The target was a glutaredoxin domain-containing protein from a eukaryote: MGDCFSSGGGGEGSSGVSKEDAKKLVDDEIAGNKVVVFSKSYCPHCKKAKAALDSIGVEYKVIELDGRGDCDTIQDYLNQLTGARTVPRVFIDGKCIGGGSETVALKNSGELQKMIASTNPLPTKVEGAEEEGGGGGGGLHHD

The starting binder was an antibody Fv, numbered here sequentially along each chain: VH: QITLKESGPTLVKPTQTLTLTCTFSGFSPDDDVNDVSWIRQPPGKALEWLALIFYNDKKNNNPSLKSRLTVTKDTSKNQVVLTMTNMDPVDTATYYCARLDLLDEKEYWGQGTLVTVSS VL: DIQMTQSPSSLSTSVGDRVTITCRASQGIDKALAWYQQKPGKAPKLLIYEASTLQSGVASRFSGSGSGTDFTFTISSLQPEDVATYFCQQERLGTYTFGQGTKLEIK

Computed backbone of the complex, before any changes:
């Protein structure tokens, strides 16, 4: 399993490597994108997760950690958030579904397709309405 | 059993265009999310990666050769095709196609085909 | 563009000896490094990936270590069948670069 080995600085005040910065990056990405994969580009397990998502035609956001100065800090926060420091870390609608093995299993069982198709965008808080104009069901078709 | 095999001309004249075909079995570019790479090795020299085509038609080319290379796939024939323009004697090499993604924890290489560029 | 510098270029040693080959990347590649064995007339054979993970079916006398820019390949006790050329290879962001190779011979 690949881990980031960049010499990330410890302690506060590192150039953009603060725990608060890593938390914000992760939280913003998982809130702002239906599917997010935290990954290292050379990792076979990450490749398996991406392949599973690609096989059902889903669009996803990839955050490649290898070569980032904040790699260790991001993985530490992912560990706090999900209970695992390893890549891949896969999120759908802001919830971690696991790593590569879990993603492949969900694809093979048909559950991954359902999770993509049946979820709605995160609600935007609007006065007096649950139905957001362009919001709604509708899934990605698996090709 | 996954296999790959290179085919194409073994002799090419300078300035001509080389077209090599990689025929594979045991997987499909459309059925599995696999990539196929082209790699070459001049006699007695290091391996040089040339290009990669993903199942979804995304491509990466070696930057030093990018203007000369085209890689395409034909899923109906289980083939990936490399085209390399303006061949020169320095391009004489054994050309391999391979699946390097380690999705099943193995790599798969063709046997290689020697292409000689000379008059 | 990432360059891989491998040393030594050739090595002659005795059966049973420890063999060490090094590879240096021109910039940090994390653990995105593989080691290959190639015998004459054959395609390369993957031995180690992710710097230190041994490929299934590969003898335990082979090992790798390192991260970032400096990597080491080791054969703990050289065997006659290990005569070959060894290459390192980096793979980051869908691109690949190979080292120049180390030709290993037995005295």
């Amino acid at each position: 399993m690949g881990d980031c080995f960049s010499s990330g600085g410890g302690g506060e005040g590192s150039s953009g490597v603060s725990k608060e910065d890593a938390k914000k990056l992760v939280d913003d990405e998982i809130a702002g994108n239906k599917v997010v994969v935290f990954s290292k580009s050379y990792c076979p397990h990450c490749k398996k997760a991406k392949a599973a998502l690609d096989s059902i035609g889903v669009e996803y956001k990839v955050i490649e950690l290898d070569g980032r100065g904040d790699c260790d800090t991001i993985q530490d926060y992912l560990n706090q958030l999900t209970g695992a420091r390893t890549v891949p870390r896969v999120f759908i609608d802001g919830k971690c579904i696991g790593g590569g093995s879990e993603t492949v299993a969900l694809k093979n069982s048909g559950e991954l397709q359902k999770m993509i198709a049946s979820t709605n965008p995160l609600p935007t808080k609007v006065e007096g309405a649950e139905e957001e104009g362009g919001g709604g069901g509708g899934g990605l078709h698996h090709d | 059993q996954i296999t790959l095999k290179e085919s194409g001309p073994t002799l090419v004249k300078p300035t001509q265009t080389l077209t090599l075909t990689c025929t594979f079995s045991g997987f499909s570019p459309d059925d599995d999310v696999n990539d196929v790479s082209w790699i070459r090795q001049p006699p007695g020299k290091a391996l040089e990666w040339l290009a990669l085509i993903f199942y979804n038609d995304k491509k990466n080319n070696n930057p030093s050769l990018k203007s000369r290379l085209t890689v395409t796939k034909d899923t109906s024939k289980n083939q990936v095709v490399l085209t390399m323009t303006n061949m020169d004697p320095v391009d004489t090499a054994t050309y391999y196609c391979a699946r390097l993604d380690l999705l099943d924890e193995k790599e798969y290489w063709g046997q290689g085909t020697l292409v000689t560029v000379s008059s | 563009d990432i360059q891989m510098t491998q040393s030594p270029s050739s090595l002659s040693t005795s059966v049973g000896d420890r063999v060490t080959i090094t590879c240096r990347a021109s910039q940090g590649i994390d653990k995105a490094l593989a080691w290959y064995q190639q015998k004459p007339g054959k395609a390369p054979k993957l031995l180690i990936y992710e710097a230190s993970t041994l490929q299934s079916g590969v003898a335990s006398r082979f090992s790798g270590s390192g991260s970032g820019t400096d990597f080491t390949f080791t054969i703990s006790s050289l065997q006659p069948e290990d005569v070959a050329t060894y290459f390192c290879q980096q793979e980051r962001l869908g691109t690949y670069t190979f080292g120049q190779g180390t030709k290993l011979e037995i005295k």

The site centred on the target's Tyr42, in a loop leading into a helix that carried Pro44, His45, Lys47, Lys48, Ala51 and Asp54. The light chain surrounded Tyr42 and reached the target's Lys40 and Asp66, while the heavy chain met the helix at Ala51 and Asp54. All structures and effects on binding described here were a model's predictions, not measurements.

The first variant had phenylalanine in place of light-chain Leu93, which lay against target Glu64 and hydrogen-bonded through its backbone to Ser41. Predicted affinity worsened greatly. The model found no reliable pose, perhaps because a rigid ring could not fit where leucine had.

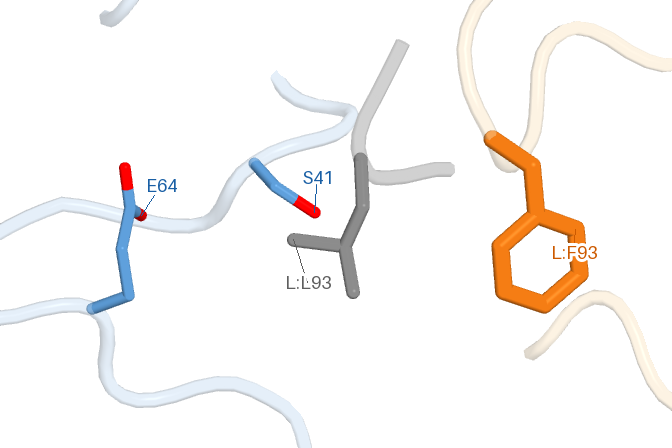
Phenylalanine (new, orange) in place of light-chain Leu93 (old, gray), with target Ser41 and Glu64 (blue). Dashes in these pictures mark polar contacts in a single prediction; the text follows the consensus of the predictions, so the two can differ.

Phenylalanine in place of light-chain Glu50, which rested on target Tyr42 and Pro44, shifted modelled binding very unfavorably. No dependable complex emerged, so crowding by the ring was only a possible cause.

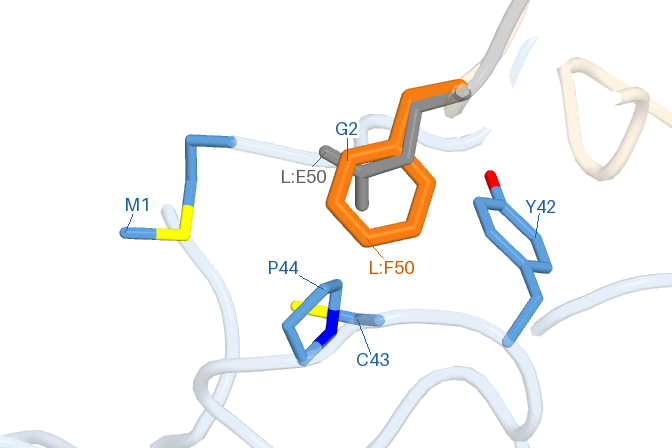
Phenylalanine in place of light-chain Glu50, overlaid on the earlier pose near target Tyr42 and Pro44.

Threonine in place of light-chain Leu93 revisited the contact with target Ser41 and Glu64. Its computed effect on binding was severely detrimental, and the pose was uncertain. With both a larger and a smaller replacement disfavored, leucine's particular shape seemed to matter.

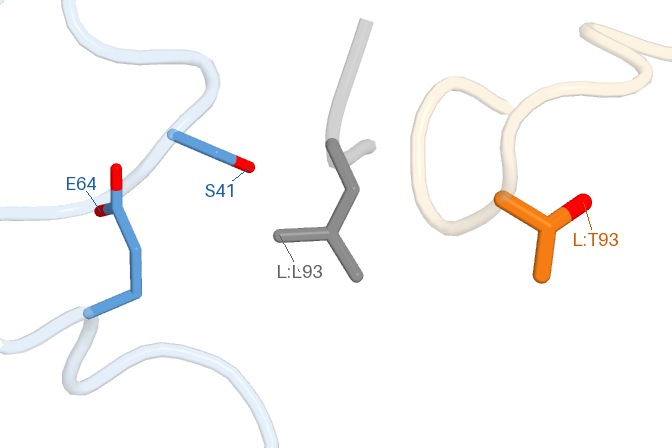
Threonine in place of light-chain Leu93, overlaid on the earlier pose near target Ser41 and Glu64.

Next came valine in place of light-chain Lys31, which leaned on target Tyr42. According to the model, this likely diminished binding a great deal. Valine still met Tyr42, but the binder moved and light-chain Glu91 lost touch with that ring. Lysine's length or charge probably supplied something that packing alone could not.

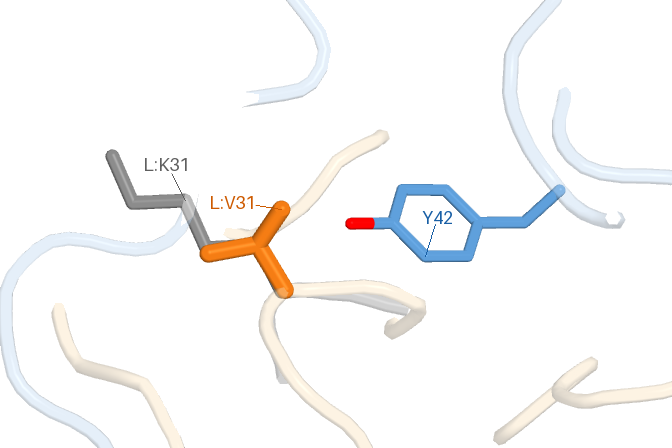
Valine in place of light-chain Lys31 beside target Tyr42, with the old binder overlaid on the new pose.

Threonine in place of heavy-chain Asp101 altered a residue with no lasting target contact. In predicted binding, the variant fell far short of the best design so far. It could not be placed with confidence, and the contacts offered no explanation.

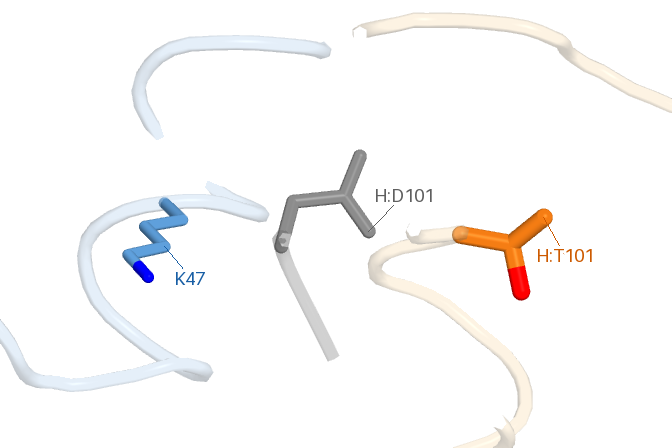
Threonine in place of heavy-chain Asp101, overlaid on the earlier pose near target Lys47.

One variant combined glycine in place of heavy-chain Leu103, which grazed target Lys48, with glutamate in place of heavy-chain Lys106, which had no regular partner. What the pair produced was much weaker predicted binding. Glycine only brushed target Pro44. In a shifted pose, heavy-chain Asp104 gained a salt bridge to target Lys48, while heavy-chain Tyr55 lost its hydrogen bond to target Asp54. Glycine may have loosened the loop, but neither edit was tested alone.

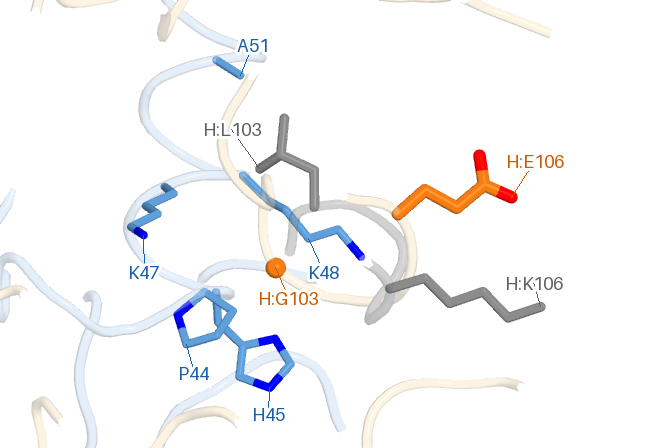
Glycine and glutamate in place of heavy-chain Leu103 and Lys106, with target Pro44, His45 and Lys48.

Glutamate in place of light-chain Lys31 reversed a charge beside target Tyr42. Expected affinity dropped steeply, and no trustworthy pose remained. Together with the valine result, this suggested a preference for a positive side chain here.

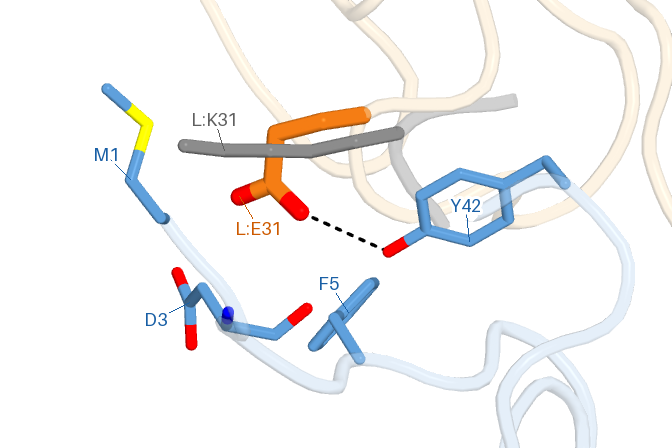
Glutamate in place of light-chain Lys31, with target Asp3, Phe5 and Tyr42.

Proline in place of light-chain Asp30 removed a residue that formed a salt bridge with target Lys40, hydrogen-bonded to Tyr42, and touched Asp66. The edit moved computed binding sharply in the unfavorable direction. The pose was unresolved, plausibly because proline could replace neither polar interaction and also constrained the backbone.

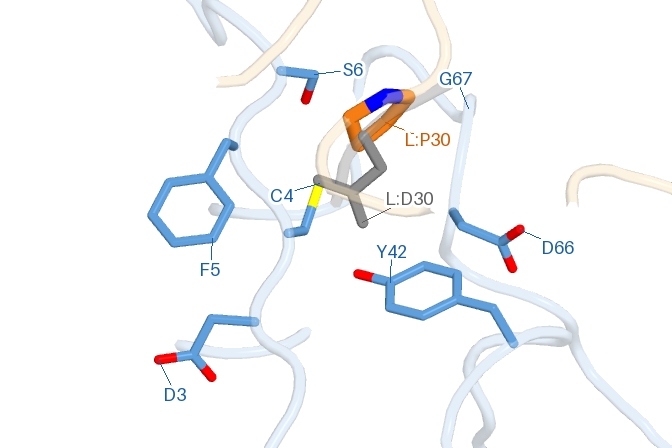
Proline in place of light-chain Asp30, overlaid on the earlier pose near target Phe5, Tyr42 and Asp66.

The starting design, still the best so far, then received glutamate in place of heavy-chain Phe54, which had no consistent contact, and glutamine in place of light-chain Glu91, which touched target Tyr42. The predicted effect on binding was favorable, and both edits were kept. The new glutamate formed a salt bridge with target Lys47, while glutamine scarcely reached Tyr42. As the pose shifted, heavy-chain Tyr55 traded its bond to target Asp54 for packing against Lys47, and heavy-chain Glu105 hydrogen-bonded to target His45. A better grip on the helix may have outweighed contacts lost by light-chain Lys31 and Leu93, though neither edit could be credited alone.

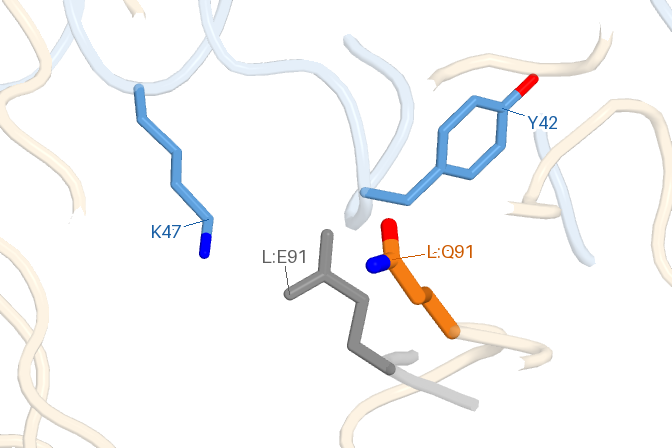
Glutamine in place of light-chain Glu91, with target Tyr42 and Lys47.

Serine in place of heavy-chain Asn60 changed a position with no steady hold on the target. From what the model said, it likely enhanced binding, and it was carried forward. The pose shifted, but serine found no regular partner either, so direct contact did not explain the gain.

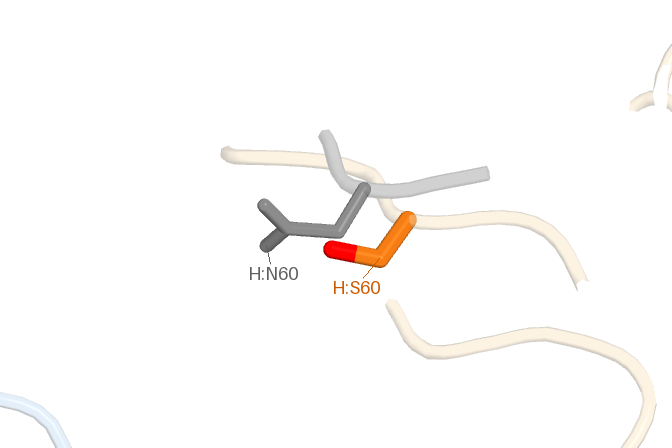
Serine in place of heavy-chain Asn60, with no target residue near enough to draw.

Histidine in place of heavy-chain Tyr55, which lay on target Lys47 and Ala51, came with tyrosine in place of light-chain Arg92, which held target Asp66 by a salt bridge and a hydrogen bond. In modelled binding, the variant underperformed the best design so far and was set aside. Histidine kept Ala51 and bonded to target Asp54, while tyrosine merely rested against Asp66. Heavy-chain Glu54 also lost its bridge to target Lys47, so broken charge pairs were a plausible cost.

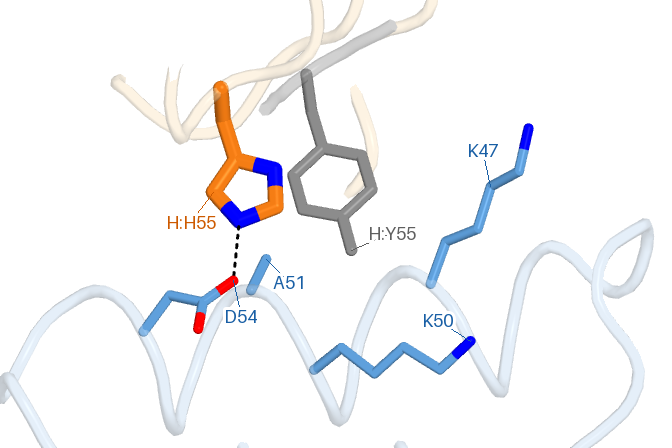
Histidine in place of heavy-chain Tyr55, with target Lys47, Ala51 and Asp54.

Isoleucine in place of heavy-chain Glu105, a polar partner of target His45 and Lys48, was paired with leucine in place of light-chain Tyr49, which touched target Pro44. What these edits produced was tighter predicted binding, and both were retained. Isoleucine settled against Pro44 and His45, leucine hardly reached Pro44, and light-chain Lys31 gained a salt bridge to target Asp3. Nonpolar cover for the proline and histidine rings may have repaid the lost polar bonds, although the edits were not separated.

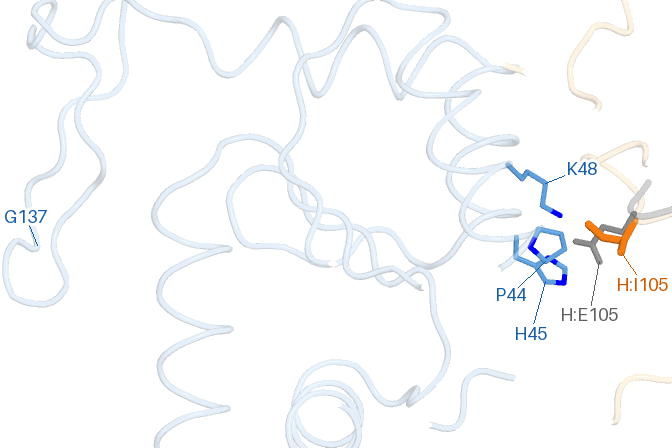
Isoleucine in place of heavy-chain Glu105, with target Pro44, His45 and Lys48.

Another variant had histidine in place of heavy-chain Leu102, which spanned target Pro44 and Lys47. Computed affinity worsened, and leucine stayed. Histidine kept only Lys47, and in the altered pose that lysine lost its salt bridges to heavy-chain Asp35 and Glu54. Leucine probably helped to hold those charges in register.

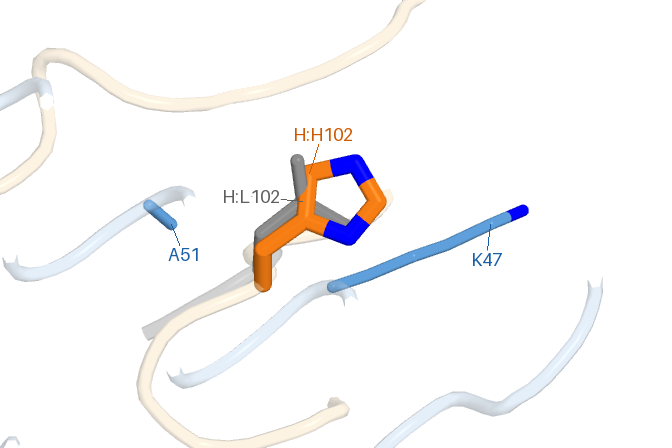
Histidine in place of heavy-chain Leu102 near target Lys47 and Ala51, with the old binder overlaid on the new pose.

Tyrosine in place of light-chain Ala32, which sat against target Tyr42, accompanied methionine in place of light-chain Glu50, which lined target Tyr42, Cys43 and Pro44. Placed in the best design so far, they shifted predicted binding very unfavorably and were dropped. The new tyrosine still touched Tyr42, but methionine met target Cys4 instead, and light-chain Asp30 lost its hydrogen bonds to target Phe5 and Tyr42. Added bulk may have pushed the light chain out of position.

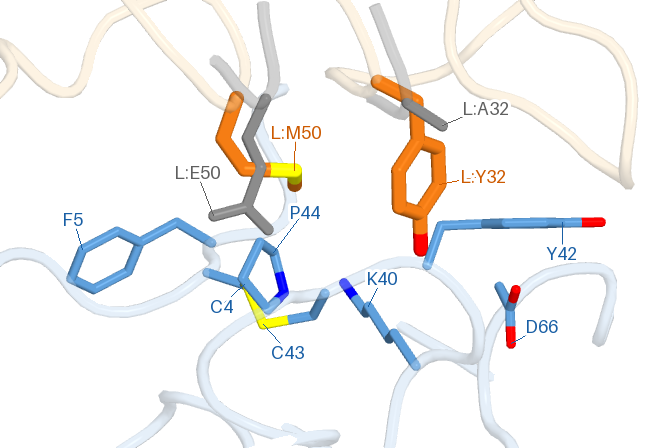
Tyrosine and methionine in place of light-chain Ala32 and Glu50, with target Cys4, Tyr42 and Pro44.

Glutamate in place of heavy-chain Asp35, a salt-bridge partner of target Lys47, was tried with phenylalanine in place of light-chain Ala32, the neighbor of target Tyr42. The modelled effect on binding was strongly detrimental, and neither edit was kept. Glutamate preserved the bridge, but phenylalanine lay on target Cys43 and Pro44, and heavy-chain Leu102 lost Pro44 as the binder moved. A ring replacing alanine again looked disruptive, though it was never tested alone.

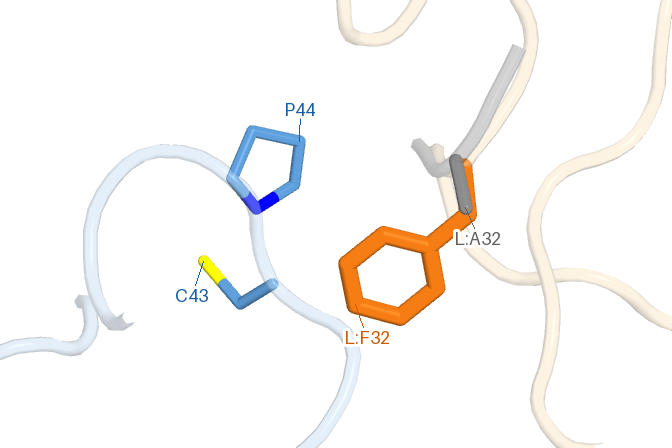
Phenylalanine in place of light-chain Ala32 near target Cys43 and Pro44, with the old binder overlaid on the new pose.

Isoleucine in place of light-chain Glu50 changed the contact with target Tyr42, Cys43 and Pro44. By the model's account, it likely had little effect on binding, and glutamate was retained. Isoleucine touched only Pro44. The charge thus seemed dispensable, and phenylalanine's earlier penalty more likely reflected size or shape.

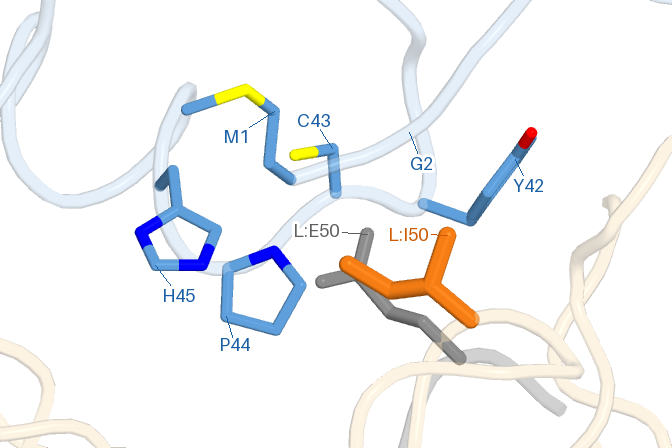
Isoleucine in place of light-chain Glu50, with target Tyr42, Cys43 and Pro44.

The best design overall carried heavy-chain Glu54, Ser60 and Ile105 with light-chain Leu49 and Gln91. It was predicted to bind far better than the start, with a confidently modelled interface.

Its sequence was: VH: QITLKESGPTLVKPTQTLTLTCTFSGFSPDDDVNDVSWIRQPPGKALEWLALIEYNDKKSNNPSLKSRLTVTKDTSKNQVVLTMTNMDPVDTATYYCARLDLLDIKEYWGQGTLVTVSS VL: DIQMTQSPSSLSTSVGDRVTITCRASQGIDKALAWYQQKPGKAPKLLILEASTLQSGVASRFSGSGSGTDFTFTISSLQPEDVATYFCQQQRLGTYTFGQGTKLEIK

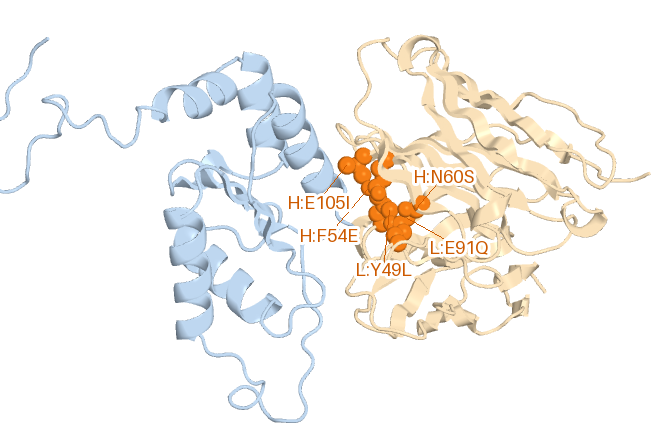
The final complex, with the target pale blue, the binder pale orange and the changed side chains as orange spheres.

The predictions favored a binder that held both the Tyr42 loop and the adjoining helix. On the light chain, that meant an acidic Asp30 for target Lys40 and Tyr42, basic Lys31 and Arg92 for target Asp3 and Asp66, a small residue at position 32, and leucine at 93. On the heavy chain, it meant acidic Asp35 and Glu54 around target Lys47, with the binder's Tyr55 alongside, and aliphatic side chains at positions 100, 102, 103 and 105 over the helix from target Pro44 to Lys48. The predictions disfavored aromatic rings at light-chain positions 50 and 93, and probably 32, as well as edits that broke the charge pairs. They also favored keeping heavy-chain Asp101 and Ser60, although neither held the target directly.